# Side-chain preferences of a minibinder against a Jamesmcgillvirus tail protein

The target was the tail protein of Jamesmcgillvirus.

Target sequence: MSTIMNLDDLLEETMGSVEAAPEFCDPETGVYDFELLKIKADVREIKDANKKAEAEKEGRPLKWPIFIMTYALNPVEVAEGNLPIKPGSLFSEDFSFTEQGKPYFKARIQAILAANGATQEEIDNMSYKEMLLATEGTGLKGRMNITRTTYKRDDKEYTNHRVSNVVAIPQ

Starting minibinder sequence: SSGGGGKATPKERALVEALAETINRLSREFNDGPQVLRLFAAKKALVRMLMADRVDLDEVRRILRGLKREHNDEDVDELLRIAMQ

In silico complex, binder last:
Amino acid sequence: MSTIMNLDDLLEETMGSVEAAPEFCDPETGVYDFELLKIKADVREIKDANKKAEAEKEGRPLKWPIFIMTYALNPVEVAEGNLPIKPGSLFSEDFSFTEQGKPYFKARIQAILAANGATQEEIDNMSYKEMLLATEGTGLKGRMNITRTTYKRDDKEYTNHRVSNVVAIPQ
Amino acid sequence: SSGGGGKATPKERALVEALAETINRLSREFNDGPQVLRLFAAKKALVRMLMADRVDLDEVRRILRGLKREHNDEDVDELLRIAMQ
Repeated sequence: MSTIMNLDDLLEETMGSVEAAPEFCDPETGVYDFELLKIKADVREIKDANKKAEAEKEGRPLKWPIFIMTYALNPVEVAEGNLPIKPGSLFSEDFSFTEQGKPYFKARIQAILAANGATQEEIDNMSYKEMLLATEGTGLKGRMNITRTTYKRDDKEYTNHRVSNVVAIPQ
Repeated sequence: SSGGGGKATPKERALVEALAETINRLSREFNDGPQVLRLFAAKKALVRMLMADRVDLDEVRRILRGLKREHNDEDVDELLRIAMQ
């Protein structure tokens, strides 16, 4: 194990010499350049007791795998009158990795891979494991549309973001 | 102990893993698509080796020589020296 002989020297560094970690944003409708920072496997779980009972009665799973895509965004075009996000802010979307969700996850991944030069043949011959390992840390880049909508339910306002039109960044 | 295979040795796995990390760093340092595309292709080949637990050292050398031609990078130089041993 490495010693901590330089801890005092490390603590003398001013905080101004370090950039703070980026924060998640709530992007307005617009066009964004993105960098894919990571794809994280996770599990979604039904937590509400009534919904658990309903799912069990109908034979539906209480837990299922998901993938969370995390992007760094740089705004390219945001609707007039809206404030753009801070460049480099984080944005995430997730996909259920179920029979119903897999086509949507594949559609997003293949669009990103194609924007970075992969052929359809290369994409179709990759397993999900190979894809996850190959994309991790690589910083694949592209341009995408984000559409922000709001709706009311039970007198509460909710926000939804939809990603579309993933393409290569123009030269 | 291996009874009948071309299983990757620990040294070979470490080489491929270090090269994949170097490729990640280079990919993020360059902001144009053509270089990222070539780096992604190389990363894909290395990932296939790790998944198969078999290292094609000639392919690793070819990747490293290609990177050396495009990048003046200390990690690439060091990994190429290791791969040529």

Every structure here was computed, and every binding outcome was inferred from those models rather than measured.

## Helix 1, the loop and the near end of helix 2

The first variant combined N31E, in the binder's loop, with L37D, in helix 2. N31 had only grazed target K141, while L37 had rested against target G117. Predicted affinity fell sharply, and the binder could not be placed reliably. A carboxylate probably made a poor substitute for leucine against an uncharged glycine, although N31E may have contributed.

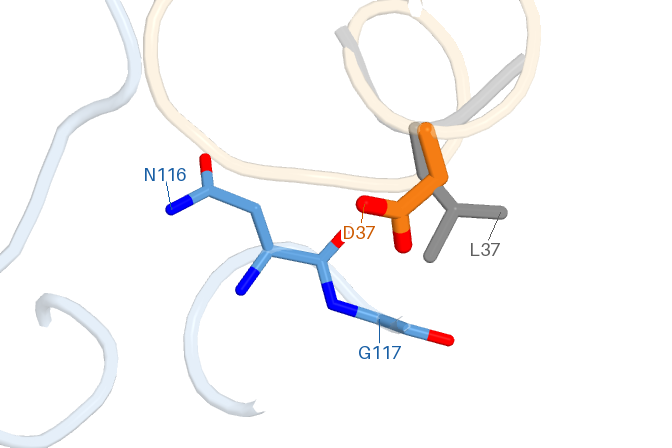
L37D near target N116 and G117, overlaid on the earlier pose, with the old side chain gray, the new one orange and target residues blue. In every panel, a dashed line is a polar contact in that particular model; the text follows the consensus of the predictions, so the two can differ.

N24I and S27H altered helix 1 of the starting design. N24 had touched target G137 and hydrogen-bonded to T138 and the E136 backbone; S27 had lain against target T138 and bonded to its backbone. The modelled interface deteriorated, leaving no dependable binding geometry. Larger side chains may have fitted poorly so close to the target's loop.

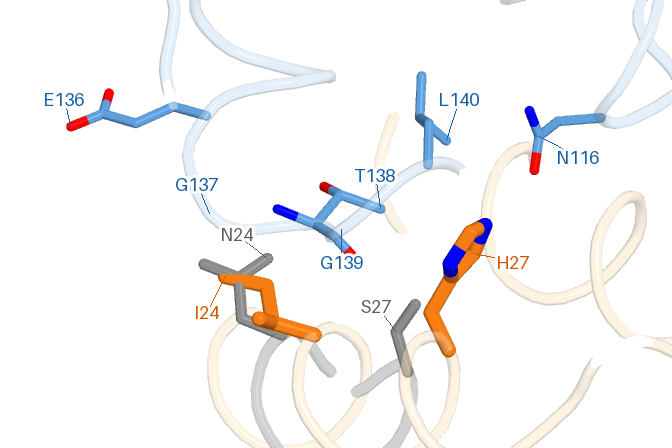
S27H and N24I with target N116 and the E136 to L140 loop.

N24R alone replaced the same asparagine, which faced target E136, G137 and T138. Predicted affinity fell, and the binder's placement was again uncertain. The length or charge of arginine probably suited this close approach poorly.

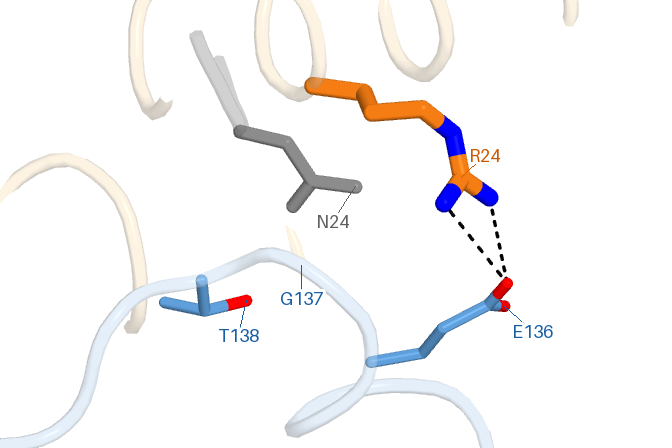
N24R with target E136, G137 and T138.

L37I and F40R were made together in helix 2, where L37 met target G117 and F40 sat among target L113, A134, T135 and L140. The modelled interface deteriorated severely, and no convincing complex emerged. Burying a charge in the largely hydrophobic site of the aromatic ring was a likely cause, though its effect was not separated from that of L37I.

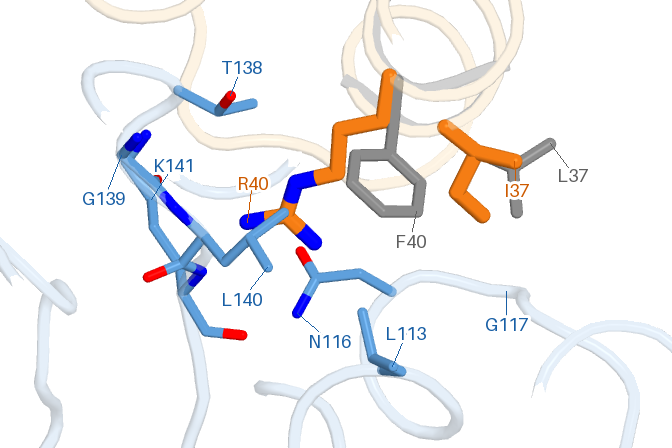
F40R and L37I overlaid on the earlier pose, with target L113, N116, G117 and T138 to K141.

L37M exchanged the leucine on target G117 for a longer, unbranched side chain. Predicted affinity rose, and this variant became the best design so far. M37 reached target N116 and A118 as well as G117, while binder K44 gave up its salt bridge with target E122 and settled against E130. The flexibility of methionine probably let it spread across this stretch of the target.

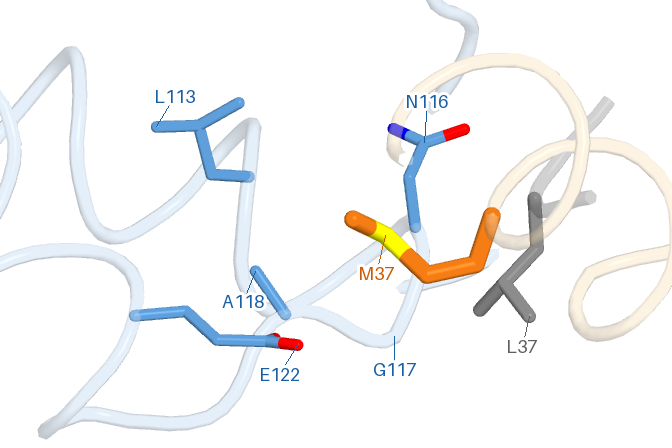
L37M with target L113, N116, G117, A118 and E122.

## Along helix 2 and its neighbouring helices

S27Y and R48S were added to the L37M design. S27 had contacted target T138, and R48, farther along helix 2, had lain against target E130 in a salt bridge. Predicted affinity fell steeply, with no trustworthy model of the complex. Serine could not supply the charge pairing, and a rigid tyrosine ring may have crowded the target's loop; either could account for the loss.

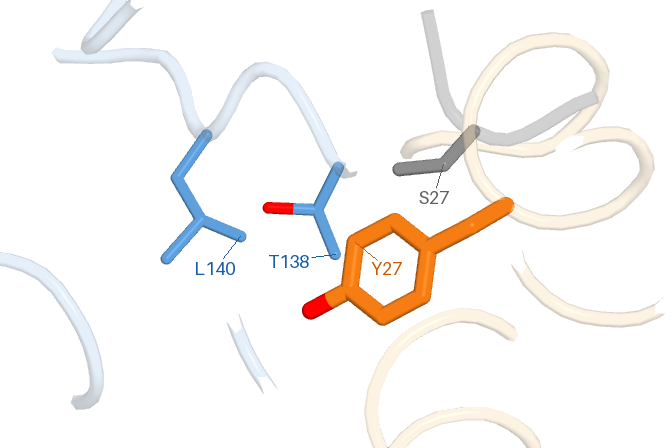
S27Y with target T138 and L140.

K44V shortened a helix 2 side chain that had leaned on target M126 and E130. Predicted affinity was essentially unchanged, and the mutation was not kept. V44 still touched M126, and new contacts elsewhere included a hydrogen bond from binder R48 to the target N125 backbone, though others were lost. The lysine's charge appeared dispensable.

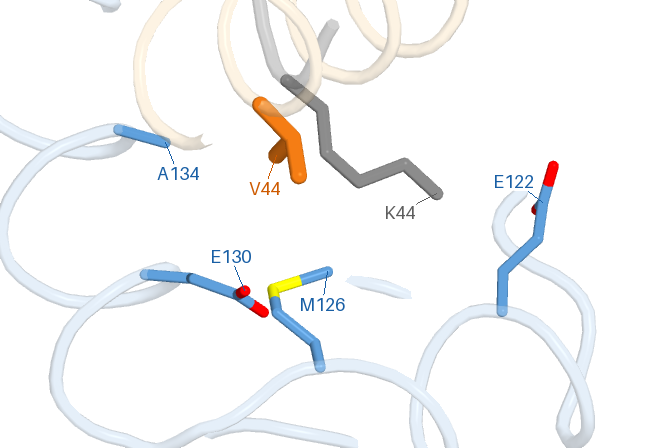
K44V with target E122, M126, E130 and A134.

L39M in helix 2 and R65N in helix 3 changed residues that had no persistent contact with the target. The modelled interface deteriorated markedly. Neither new residue engaged the target, but binder S27 and N31 lost their packing against target T138 and K141, respectively, and binder K43 traded a hydrogen bond to the target L133 backbone for one to T138. These shifts hardly explained so large a loss, which may have arisen within the binder's own fold.

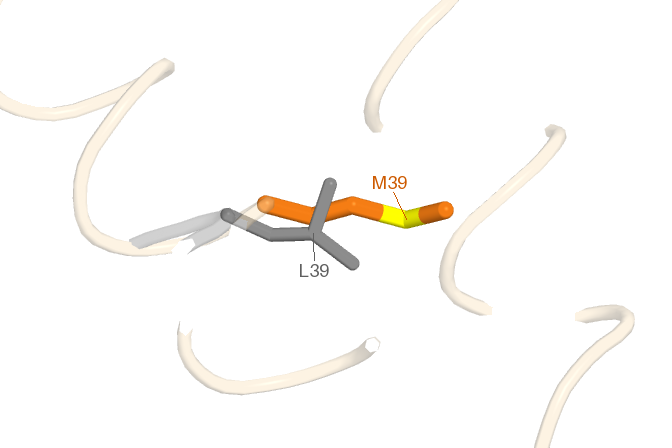
L39M, with no target residue close enough to be drawn.

N31D and M37I replaced the loop asparagine, which now rested on target K141, and the methionine spanning target N116 to A118. Predicted affinity fell. D31 only brushed K141, I37 no longer reached A118, and binder F40 lost touch with target M126 and T135. The shorter, β-branched isoleucine plausibly covered less surface, although N31D may have shared the blame.

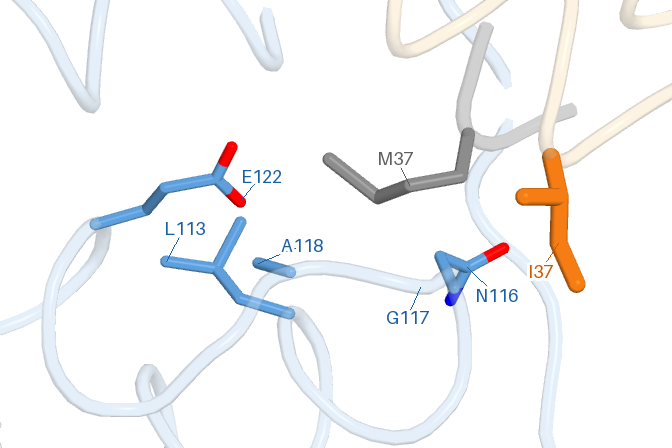
M37I with target L113, N116, G117, A118 and E122.

G33L introduced a side chain early in helix 2, where glycine had scarcely met target N116. A large fall in predicted affinity followed. L33 pressed against N116, but binder M37 lost its own contact with that residue, and binder N31 parted from target K141. The added bulk probably displaced more useful packing.

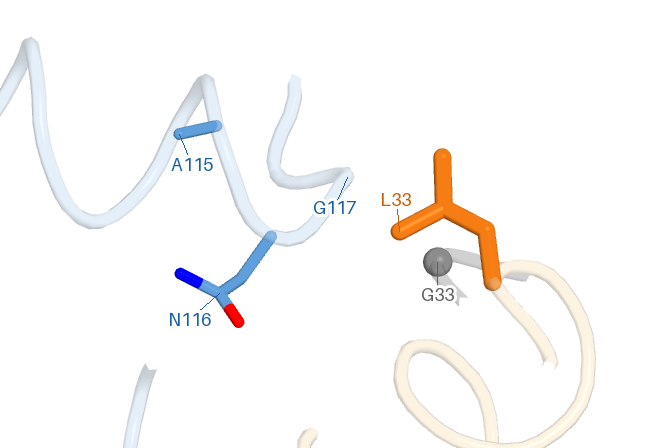
G33L with target A115, N116 and G117.

N24A removed the amide that bonded to the target E136 backbone and touched G137, while L57S changed a helix 3 residue with no lasting target contact. The modelled interface held about level, so the L37M design remained the best design so far. A24 and binder R28 both nestled against target G137 and T138. This packing may have offset the lost hydrogen bond, suggesting that compact size mattered more than polarity at position 24.

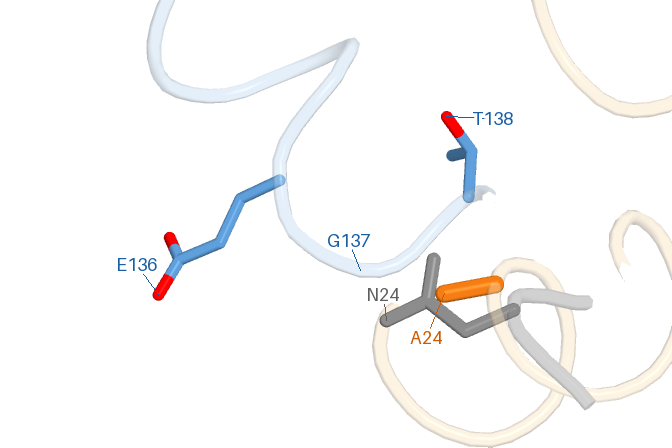
N24A with target E136, G137 and T138.

## The centre of helix 2 and the interface edges

G33N was paired with V47Y. G33 had lain just within reach of target N116, and V47 had fitted against target E130, L133 and A134. The modelled interface deteriorated greatly, and the binder's position became unreliable. Tyrosine may have been too large for the valine's site, but G33L had already suggested that a side chain at position 33 could be costly.

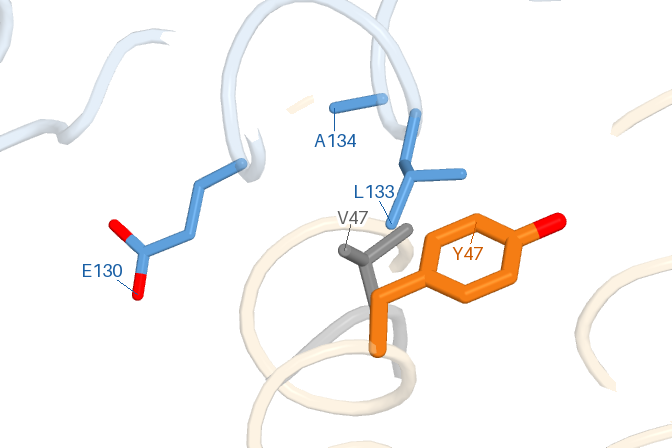
V47Y with target E130, L133 and A134.

K43S truncated a lysine that had rested on target A134 and hydrogen-bonded to the backbone of L133, A134 and E136. Predicted affinity fell drastically, leaving no well-defined complex. The lysine's ammonium group probably capped carbonyls exposed at the end of a target helix, which serine was too short to reach.

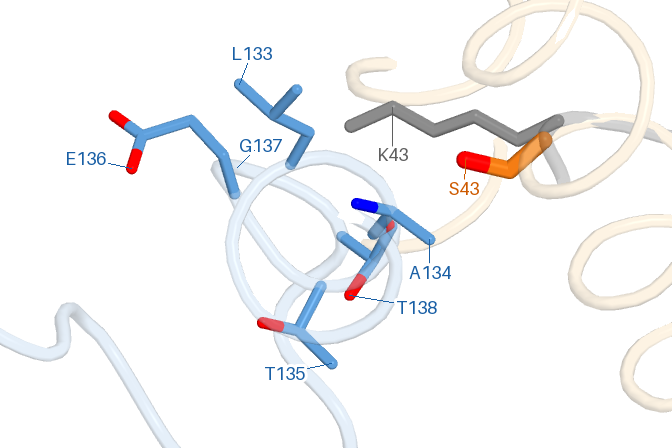
K43S overlaid on the earlier pose, with target L133 to T138.

K43L placed a hydrophobic residue at that same backbone-binding position, while M37L restored leucine opposite target N116 to A118. The modelled interface deteriorated severely, again without a credible placement. Reversing L37M presumably cost something, but the result also fitted a need for the charged hydrogen-bond donor at position 43.

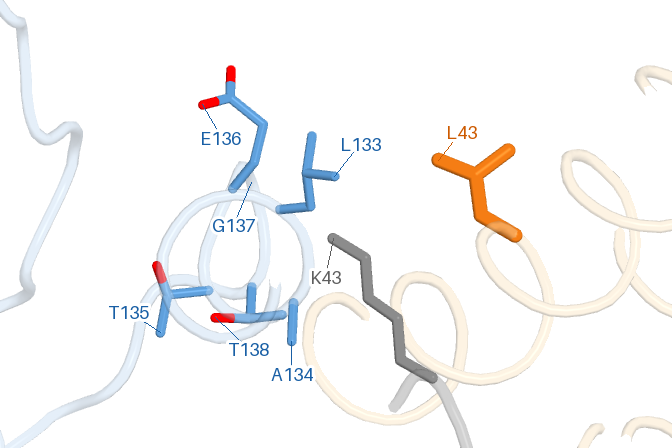
K43L overlaid on the earlier pose, with target L133 to T138.

F30I changed a loop residue that had skimmed target K141, and A41R lengthened a helix 2 residue with no stable target contact. Predicted affinity rose substantially, and both mutations joined L37M in the best design so far. R41 formed a salt bridge with target E122, and the backbone of I30 hydrogen-bonded to target K141, which lost its packing with binder N31. Pairing the glutamate that binder K44 had released offered a plausible explanation, though neither mutation was tested alone.

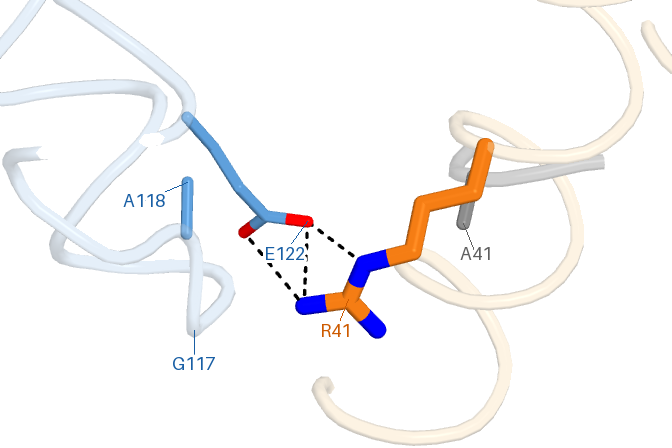
A41R with target G117, A118 and E122.

S27M and K44V were made on this new background. S27 had packed against target T138 and hydrogen-bonded to its backbone, and had also bonded to target K141 through its own backbone; K44 had touched target M126 and E130. The modelled interface improved, and both mutations were kept. M27 lay against T138 without those hydrogen bonds, and V44 made only glancing contact with target M126 and A134. Binder R41 added packing against target E122 and binder R48 bonded to the target N125 backbone, while binder I30 lost its bond to K141. The earlier neutrality of K44V hinted at a role for methionine, but valine might equally have helped once R41 was its neighbour.

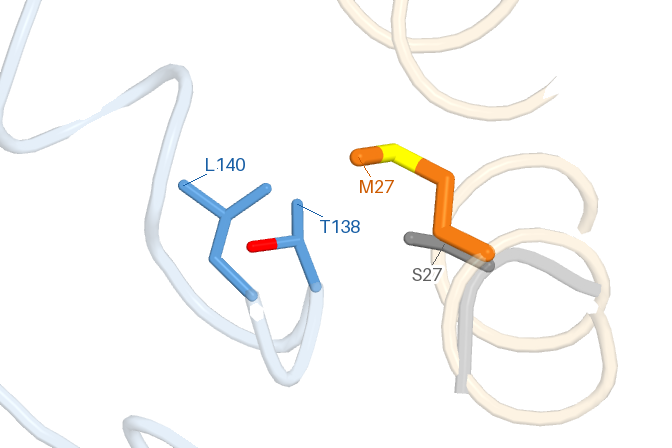
S27M with target T138 and L140.

## The interface as a whole

The best design overall carried S27M, F30I, L37M, A41R and K44V. Its predicted affinity was far above that of the starting design, and its interface was modelled with confidence.

Final sequence: SSGGGGKATPKERALVEALAETINRLMREINDGPQVMRLFRAKVALVRMLMADRVDLDEVRRILRGLKREHNDEDVDELLRIAMQ

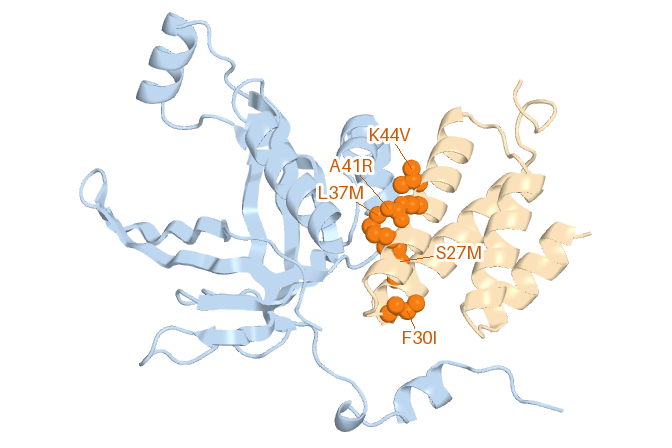
The whole final complex, with the target pale blue, the binder pale orange and side chains that differ from the start as orange spheres.

The predictions favored an interface carried by binder helix 2. Its hydrophobic face used a flexible methionine at 37 across target N116 to A118, phenylalanine at 40 among target L113, M126, A134 and T135, and a compact valine at 47 against target L133 and A134. Binder M51, which was never varied, extended this face. Basic side chains supplied the polar anchors: lysine at 43 for the target's backbone, and arginines at 41 and 48 for target E122 and E130. Position 44 accepted lysine or valine. On helix 1, the models favored asparagine or alanine at 24 and accommodated methionine at 27.

The clearest changes to avoid, each predicted from a single mutation, were shortening K43, adding bulk at G33 and placing arginine at 24. Paired mutations argued less directly against charges at 37 or 40, isoleucine at 37, rings at 27 or 47, acidic residues at 31 and the loss of R48. The predictions also favored retaining binder L39 and R65, even though neither steadily touched the target.